The starting design is a 94-residue minibinder against a SnoaL-like domain-containing protein from the Terrabacteria group.

Target sequence: MSNNQLYKNILEETYLATAQGRIEDFKSHLAADVSWTEVAGFPYAGTYIGPDAVIENVHARLGSEWTNYSATPVDYAFSGNRVMVYGYYKGTYNLTQKSFQADFGHIYDFNAENRITHFIQIVDSALVEKAMR

Starting binder sequence: MSKLKALLAALAAAAEAGASEEELEKIAKEIEEEVEKEFKNITIEIKAEYDPQRGENRIKVKLYKNGKPKKVFDVPPELVKQLMEFVEKFLEKQ

Folding the sequences together gives this model.
Amino acid sequence: MSNNQLYKNILEETYLATAQGRIEDFKSHLAADVSWTEVAGFPYAGTYIGPDAVIENVHARLGSEWTNYSATPVDYAFSGNRVMVYGYYKGTYNLTQKSFQADFGHIYDFNAENRITHFIQIVDSALVEKAMR
Amino acid sequence: MSKLKALLAALAAAAEAGASEEELEKIAKEIEEEVEKEFKNITIEIKAEYDPQRGENRIKVKLYKNGKPKKVFDVPPELVKQLMEFVEKFLEKQ
């Protein structure tokens, strides 16, 4: 299996685990010192260090505030240990019952143990924020 | 009639009326104390913080069960009523 195919398989599992709320499976793919950045303007904007901080500040909030919040990958681009993913989010904000769809870009870096060391999110945060009002 | 229900409604009304961070935190503290009195294994943490990036107050709520976070929210004042209704329903199932 090429490194590219291995990275793609890992990322597909992380998207699936997140969609299914399988927190420990998701965390198993993160480096202990992972740097996880949710883009400025996104409701959970910030840089979170380590798997527990990622779960507490991102996934727990998503699980509390949204119904059927999902990230669906569409296309992958590879450069060494970096993967760029294009896809789209969907979700319904529980407190307004409004739904949204927004395109995203995700950037992942992998280490030699095939763990994610860096994540950067890019998304049109206005579409997400509109559902939260 | 539950004191807790009245406090949840009071927080929502204060938030809707544009109450200061300090006023909101006073009500939040009463809610936290009342939940601790009424429930052995549930705690609630409520904070009001101004977010300069958004230019608005945020009301942040964490619900813990057996010391572990179960629900986490960060909302503008306009949604505090809906959030307090969720909190009430969550607590009623405990």

All structures and binding effects here are model predictions, and experiments might show something different.

The binder's third strand lies along a target helix. Binder K71, V72 and F73 rest against a stretch formed by target R61, S64 and E65, with backbone hydrogen bonds from V72 to target S64 and from binder D74 to target E65. In the binder's third helix, L79 meets target Y93 and T96, and Q82 meets target L95.

Three salt bridges join binder R54 to target E129, binder E56 to target R133, and binder K62 to the target's own E56. R54 also hydrogen-bonds to the backbone of target P43, while binder R58 sits near the like charge of target R133.

## Trial 1

Q: What happens to binding if we go with E56K and D74Q?

A: It is predicted to get much weaker. Binder E56, in the second strand, pairs with target R133, and D74 makes a backbone hydrogen bond to target E65. The variant has no reliable placement. Lysine may repel R133, and losing two acids may suit this arginine-bearing surface poorly.

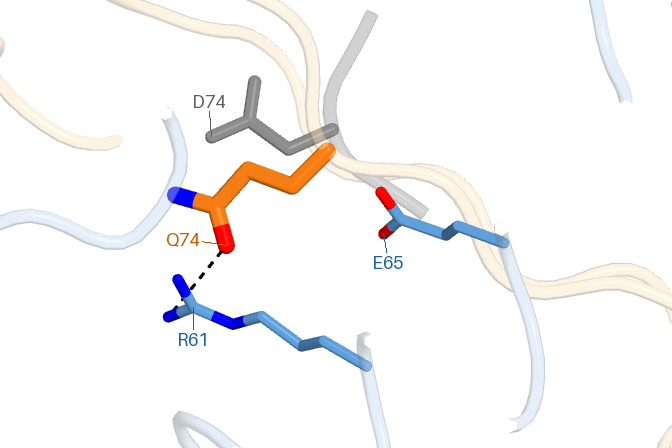
D74Q is shown near target R61 and E65, with the old side chain gray, the new one orange and target residues blue. These views use one predicted model apiece and draw its polar contacts as dashes; the text counts only contacts that most of the models share.

## Trial 2

Q: Assuming the Q53M, V72W variant were built, would it beat the running best?

A: Probably not; it is predicted to fall far short. Binder loop residue Q53 only grazes target A40, whereas V72 sits against target R61. No convincing complex emerges, perhaps because tryptophan is too bulky where the strand approaches the target helix.

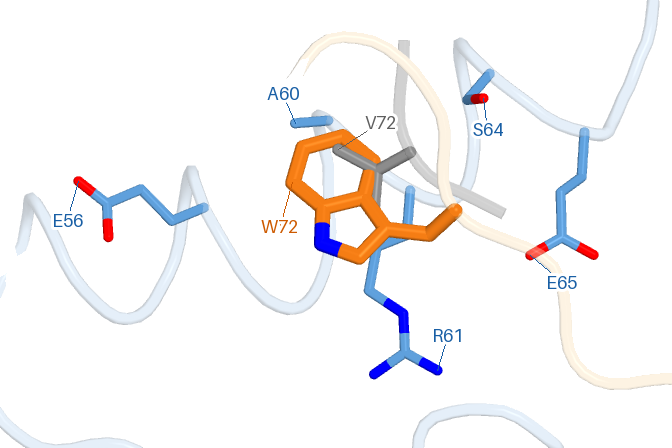
V72W is shown with target E56, A60, R61, S64 and E65.

## Trial 3

Q: Would the R54K, F73V variant bind better or worse than the running best?

A: Far worse, by prediction, and its docking is uncertain. Lysine keeps the charge that R54 offers target E129, but valine removes the ring lying against target S64 and E65. Lost packing is a plausible cause, though the two mutations are not separated.

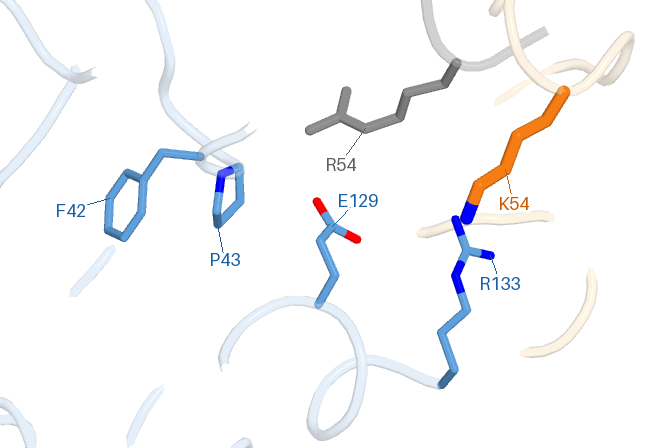
R54K is overlaid on the earlier design's pose, beside target F42, P43, E129 and R133.

## Trial 4

Q: If we introduced A17S and F73H, should we expect the binder to improve?

A: No, expect a steep decline, with no dependable bound arrangement. A17, in the binder's first helix, has no lasting target contact. Suspicion therefore falls on F73H, which offers target S64 and E65 a smaller, more polar ring.

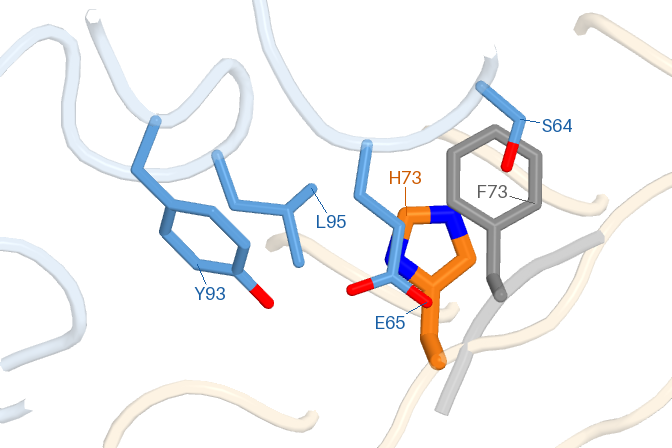
F73H is shown with target S64, E65, Y93 and L95.

## Trial 5

Q: What's the verdict on V72Y and F73E?

A: Unfavourable, with much weaker predicted binding. Both original side chains lie against the target helix, and the variant finds no clear seat. Tyrosine may crowd target R61, while glutamate would put a negative charge beside target E65.

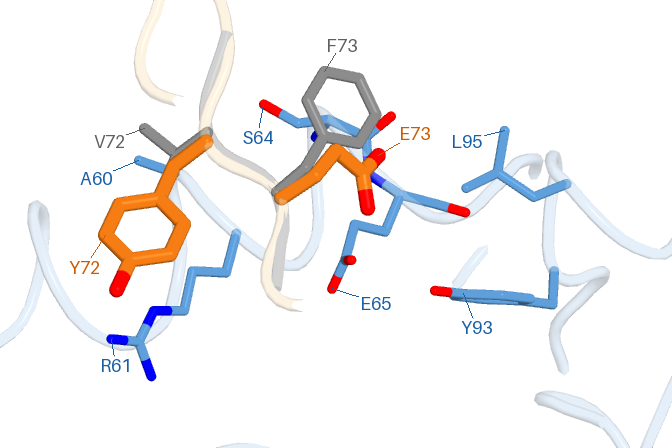
V72Y and F73E are overlaid on the earlier pose, near target A60, R61, S64 and E65.

## Trial 6

Q: What happens to binding with E78D and L83P?

A: Modelled binding drops sharply. In the binder's third helix, E78 only brushes target R133 and L83 only brushes target L95, yet the variant cannot be placed reliably. Proline lacks a backbone amide hydrogen and may disrupt this helix, which also carries L79 and Q82.

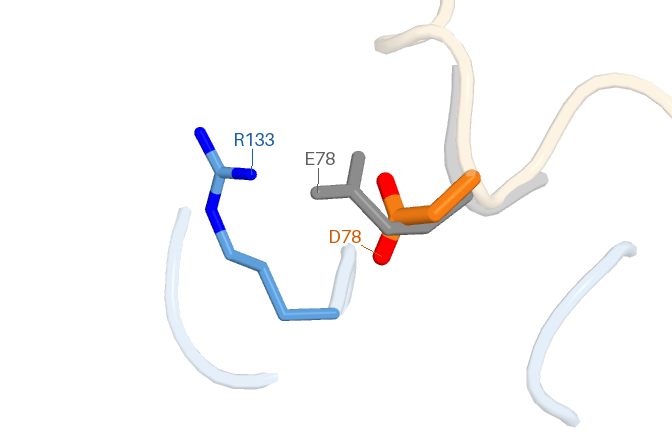
E78D is overlaid on the earlier pose, beside target R133.

## Trial 7

Q: Assuming the R54V, E56Q variant were built, would it beat the running best?

A: Probably not; they are predicted to be about even. Both positions lose steady contact, including their salt bridges to target E129 and R133, so those bridges appear dispensable here. Binder R58 also ceases to sit near target R133, and relief of that repulsion may offset the loss.

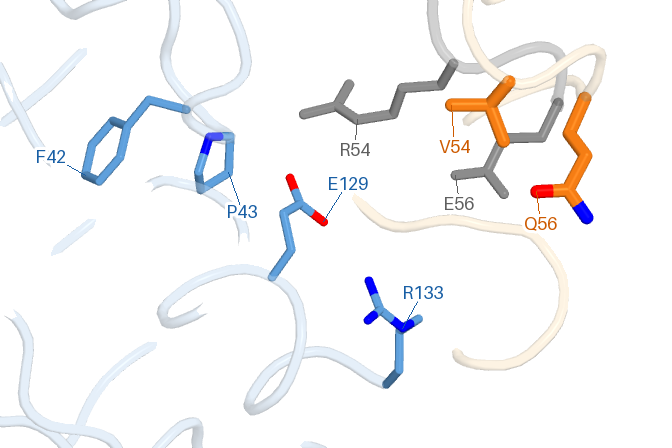
R54V and E56Q are shown with target F42, P43, E129 and R133.

## Trial 8

Q: Would the L79F, Q82M variant bind better or worse than the running best?

A: Much worse, according to the model. Binder L79 and Q82 normally cover target Y93, L95 and T96, but the variant has no well-defined position. Extra hydrophobicity is apparently not enough, and a rigid phenyl ring may not fit leucine's space.

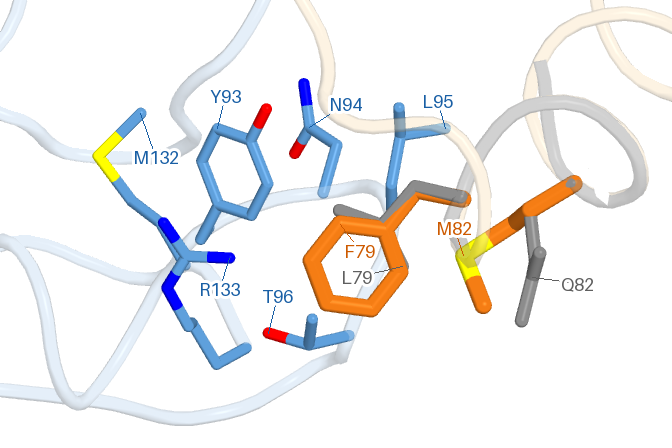
L79F and Q82M are overlaid on the earlier pose, near target Y93, L95, T96 and M132.

## Trial 9

Q: If we introduced R54F and F73R, should we expect an improvement?

A: No, expect a large decline, leaving the starting design as the running best. R54F removes the charge paired with target E129, and F73R swaps the ring against target S64 and E65 for a flexible cation. Docking becomes uncertain. Since trial 7 tolerates losing R54, position 73 is the likelier cause.

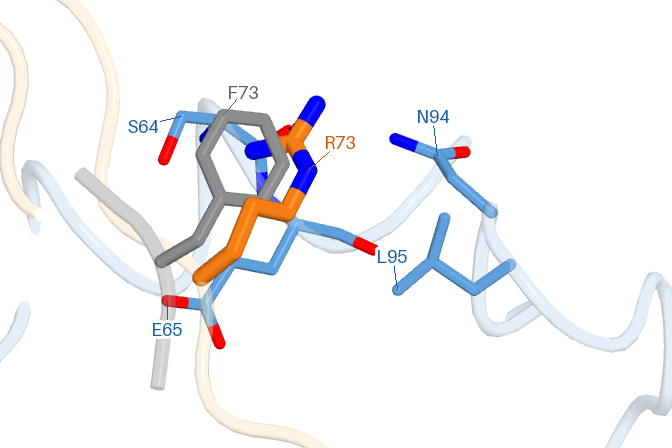
F73R is shown with target S64, E65, N94 and L95.

## Trial 10

Q: What's the verdict on L8M and P76W?

A: Favourable: predicted binding improves, and both mutations enter the running best. Binder loop residue P76 only grazes target R133, whereas tryptophan spreads across target P43, E129, M132 and R133. Its ring probably covers nonpolar surface that proline cannot reach, including the carbon stems of the charged residues. Binder R54 also shifts its hydrogen bond from the backbone of target P43 to that of G41. Position 8, in the first helix, has no steady contact either way.

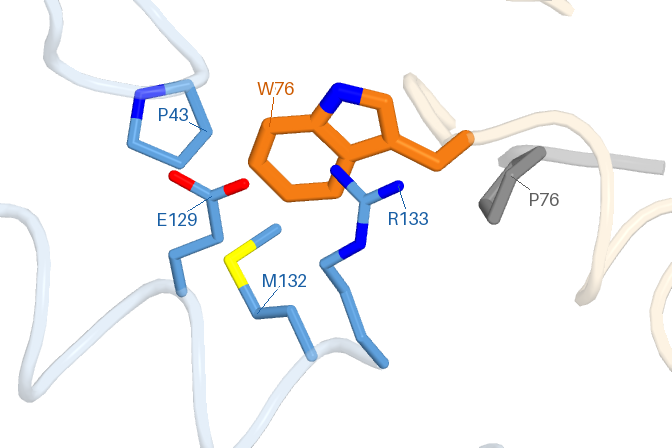
P76W is shown with target P43, E129, M132 and R133.

## Trial 11

Q: What happens to binding if we go with E78Q and Q82K?

A: Very little; predicted binding is roughly unchanged. In the running best, E78 forms a salt bridge with target R133, which glutamine gives up. Lysine at 82 turns a light touch on target L95 into packing and a hydrogen bond to its backbone. The gain and loss may cancel.

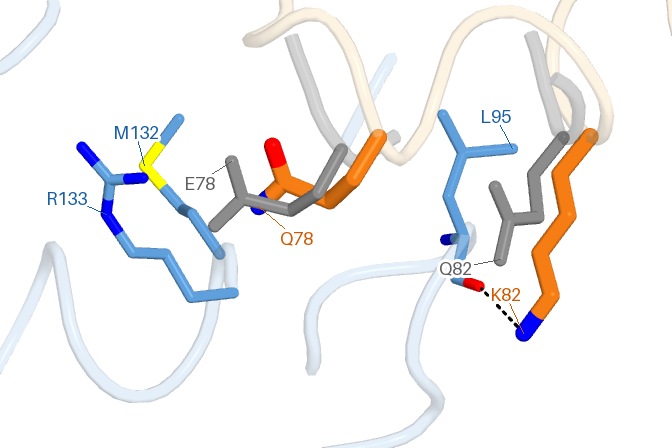
Q82K and E78Q are shown with target L95, M132 and R133.

## Trial 12

Q: Assuming the F73L, Q82R variant were built, would it beat the running best?

A: Probably not; it is expected to fall short. Arginine at 82 engages target L95 much as lysine does, but leucine at 73 loses target S64 while keeping E65. Binder V72 also loses its backbone hydrogen bond to target S64, and binder K62 its salt bridge to target E56. The phenyl ring may help seat the whole strand.

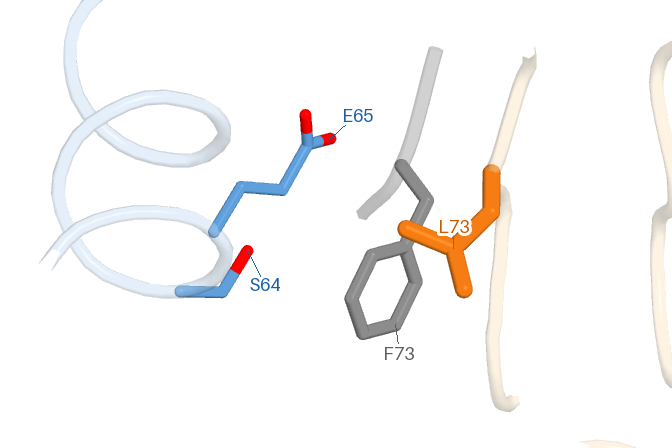
F73L is shown with target S64 and E65.

## Trial 13

Q: Would the K60D, E78I variant bind better or worse than the running best?

A: Far worse in the prediction, with no trustworthy placement. K60, in the binder's second strand, lies near target R61, so an acid might seem helpful. Isoleucine removes E78's salt bridge to target R133, but trial 11 tolerates that loss. The contacts do not explain so large a drop.

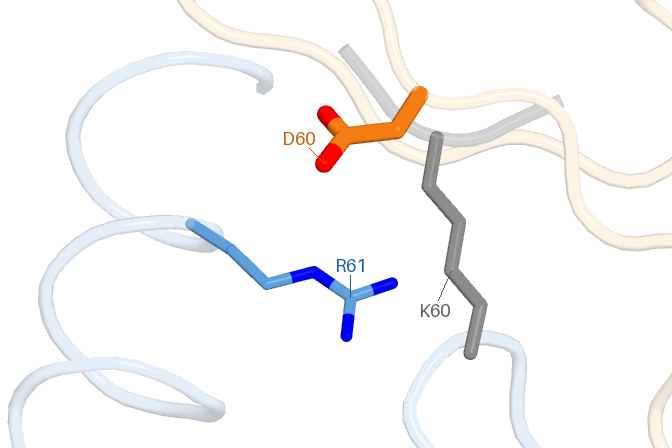
K60D is shown beside target R61.

## Trial 14

Q: If we introduced K70R and L79F, should we expect the binder to improve?

A: No, expect a severe decline and no settled complex. K70R is a conservative change at a third-strand position that hardly reaches target S64. L79F has now fared badly with two different partners, strengthening the inference that the space beside target Y93 and T96 suits leucine better.

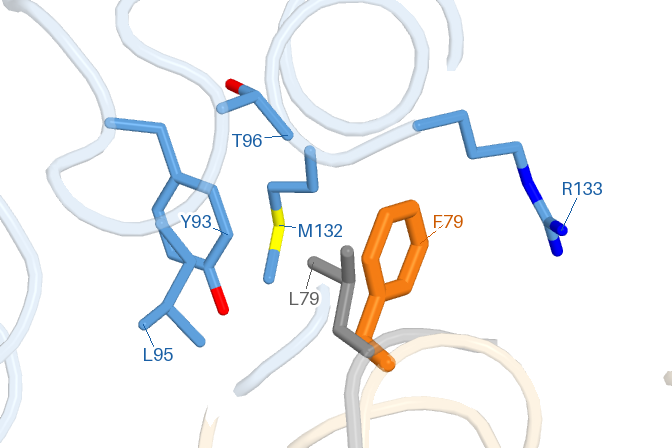
L79F is shown with target Y93, L95, T96, M132 and R133.

## Trial 15

Q: What's the verdict on K71L and W76F?

A: Strongly favourable: predicted binding improves greatly, and both mutations are carried forward. Phenylalanine at 76 keeps tryptophan's partners, target P43, E129, M132 and R133. Leucine at 71 touches target S64 less than lysine does, and binder F73 now reaches target L95. The smaller ring may fit more comfortably, or leucine may help the strand settle; the contacts cannot say which.

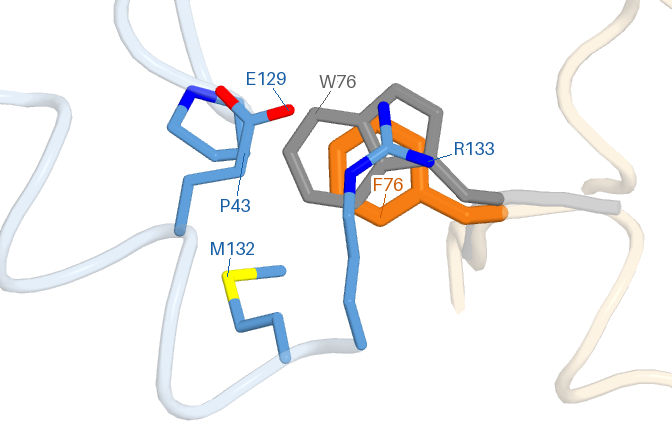
W76F is shown with target P43, E129, M132 and R133.

## Trial 16

Q: What happens to binding with R58F and E78Q?

A: It is predicted to get weaker. In the running best, second-strand R58 rests on target P43 and hydrogen-bonds to its backbone, despite the nearby charge of target R61, while E78 pairs with target R133. Neither replacement keeps a steady contact. Trial 11 tolerates E78Q, which tentatively points to R58F, whose ring cannot donate that hydrogen bond.

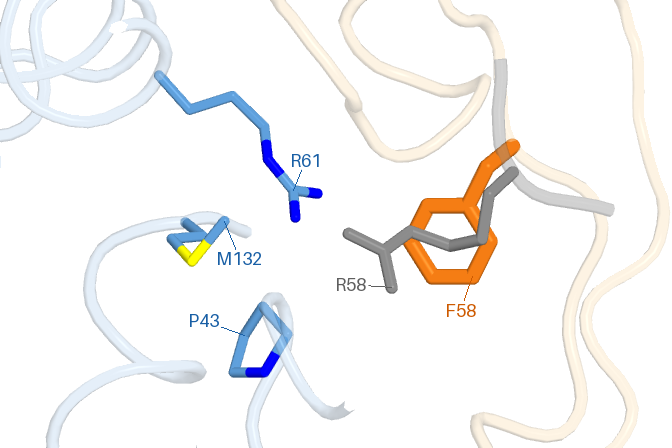
R58F is shown with target P43, R61 and M132.

## Trial 17

Q: Assuming the M8L, F76P variant were built, would it beat the running best?

A: Probably not; the model puts it far behind. Both mutations restore starting residues. Proline keeps contact with target R133 but gives up P43, E129 and M132, and binder R54 loses its hydrogen bond to target G41. Position 8 again has no steady contact, so the ring at 76 probably matters more, although no variant isolates it.

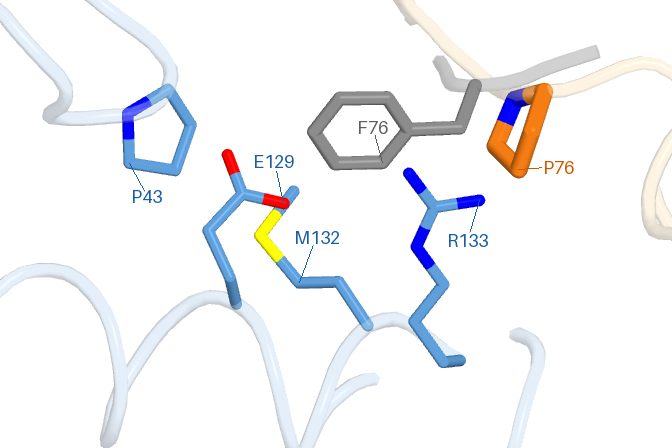
F76P is shown with target P43, E129, M132 and R133.

## Trial 18

Q: Would the R58I, L83Y variant bind better or worse than the running best?

A: Much worse, as computed, and its position on the target is unclear. Isoleucine cannot reproduce R58's side-chain hydrogen bonding near target P43. L83 by now rests against target L95, where tyrosine may be too large. Either mutation could be responsible.

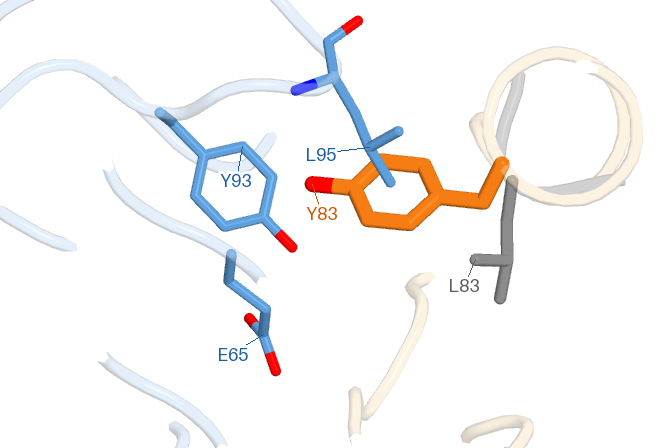
L83Y is overlaid on the earlier pose, near target E65, Y93 and L95.

## Trial 19

Q: If we introduced P69L and F86Y, should we expect the binder to improve?

A: Yes, improvement is expected, and both mutations are kept. In the third strand, P69 has no steady contact, while leucine lightly touches target E56 and A60. In the third helix, either ring at 86 lies against target L95. These small differences explain little, though leucine may regularise the strand and tyrosine's hydroxyl may suit a partly exposed site.

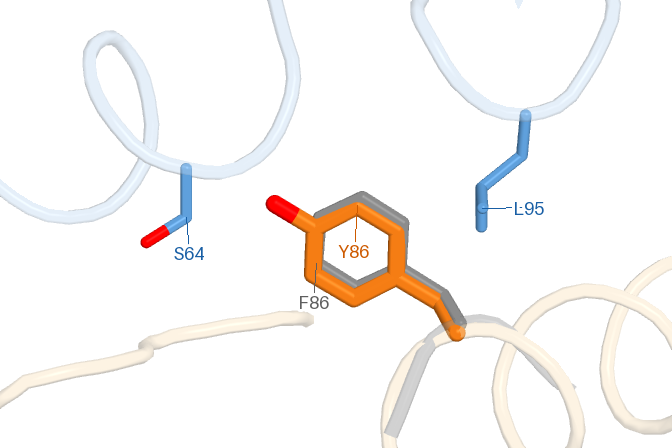
F86Y is shown with target S64 and L95.

## The final design

The overall best is the design from trial 19, carrying L8M, P69L, K71L, P76F and F86Y relative to the start. It is predicted to bind far better than the starting design, and its interface is modelled with confidence.

Final binder sequence: MSKLKALMAALAAAAEAGASEEELEKIAKEIEEEVEKEFKNITIEIKAEYDPQRGENRIKVKLYKNGKLKLVFDVFPELVKQLMEYVEKFLEKQ

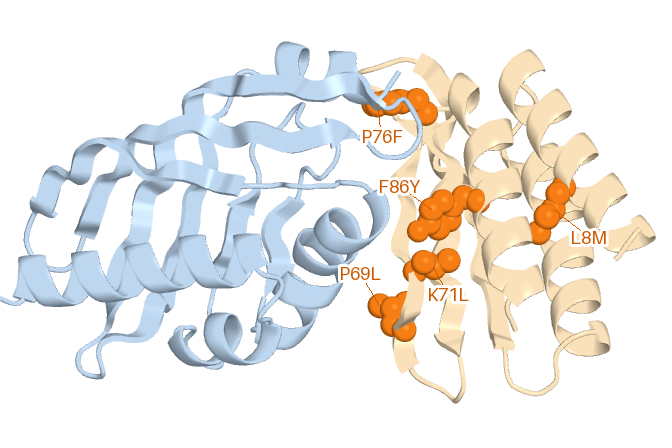
The whole final complex is shown with the target pale blue, the binder pale orange and side chains that differ from the start as orange spheres.

## What this target wants

Because the mutations come in pairs, preferences at single positions are inferences. The predictions favour an aromatic ring at binder position 76, covering target P43, E129, M132 and R133, with phenylalanine in the best design. They also favour a strand seated closely on the target helix, with compact V72, aromatic F73 and backbone hydrogen bonds from V72 and D74. Around target Y93, L95 and T96, they favour an intact binder helix with leucines at 79 and 83, joined by Q82 and Y86.

Among the binder's charged residues, the predictions support keeping R58 for its hydrogen bond to target P43, and more tentatively K60 and D74, the latter pairing with target R61. The salt bridges from binder R54, E56 and E78 appear more negotiable.

The predictions disfavour variants with bulky rings at binder position 72, 79 or 83, smaller or charged replacements for F73, hydrophobic replacements for R58, charge reversal at 56 or 60, and proline at 76 or within the third helix.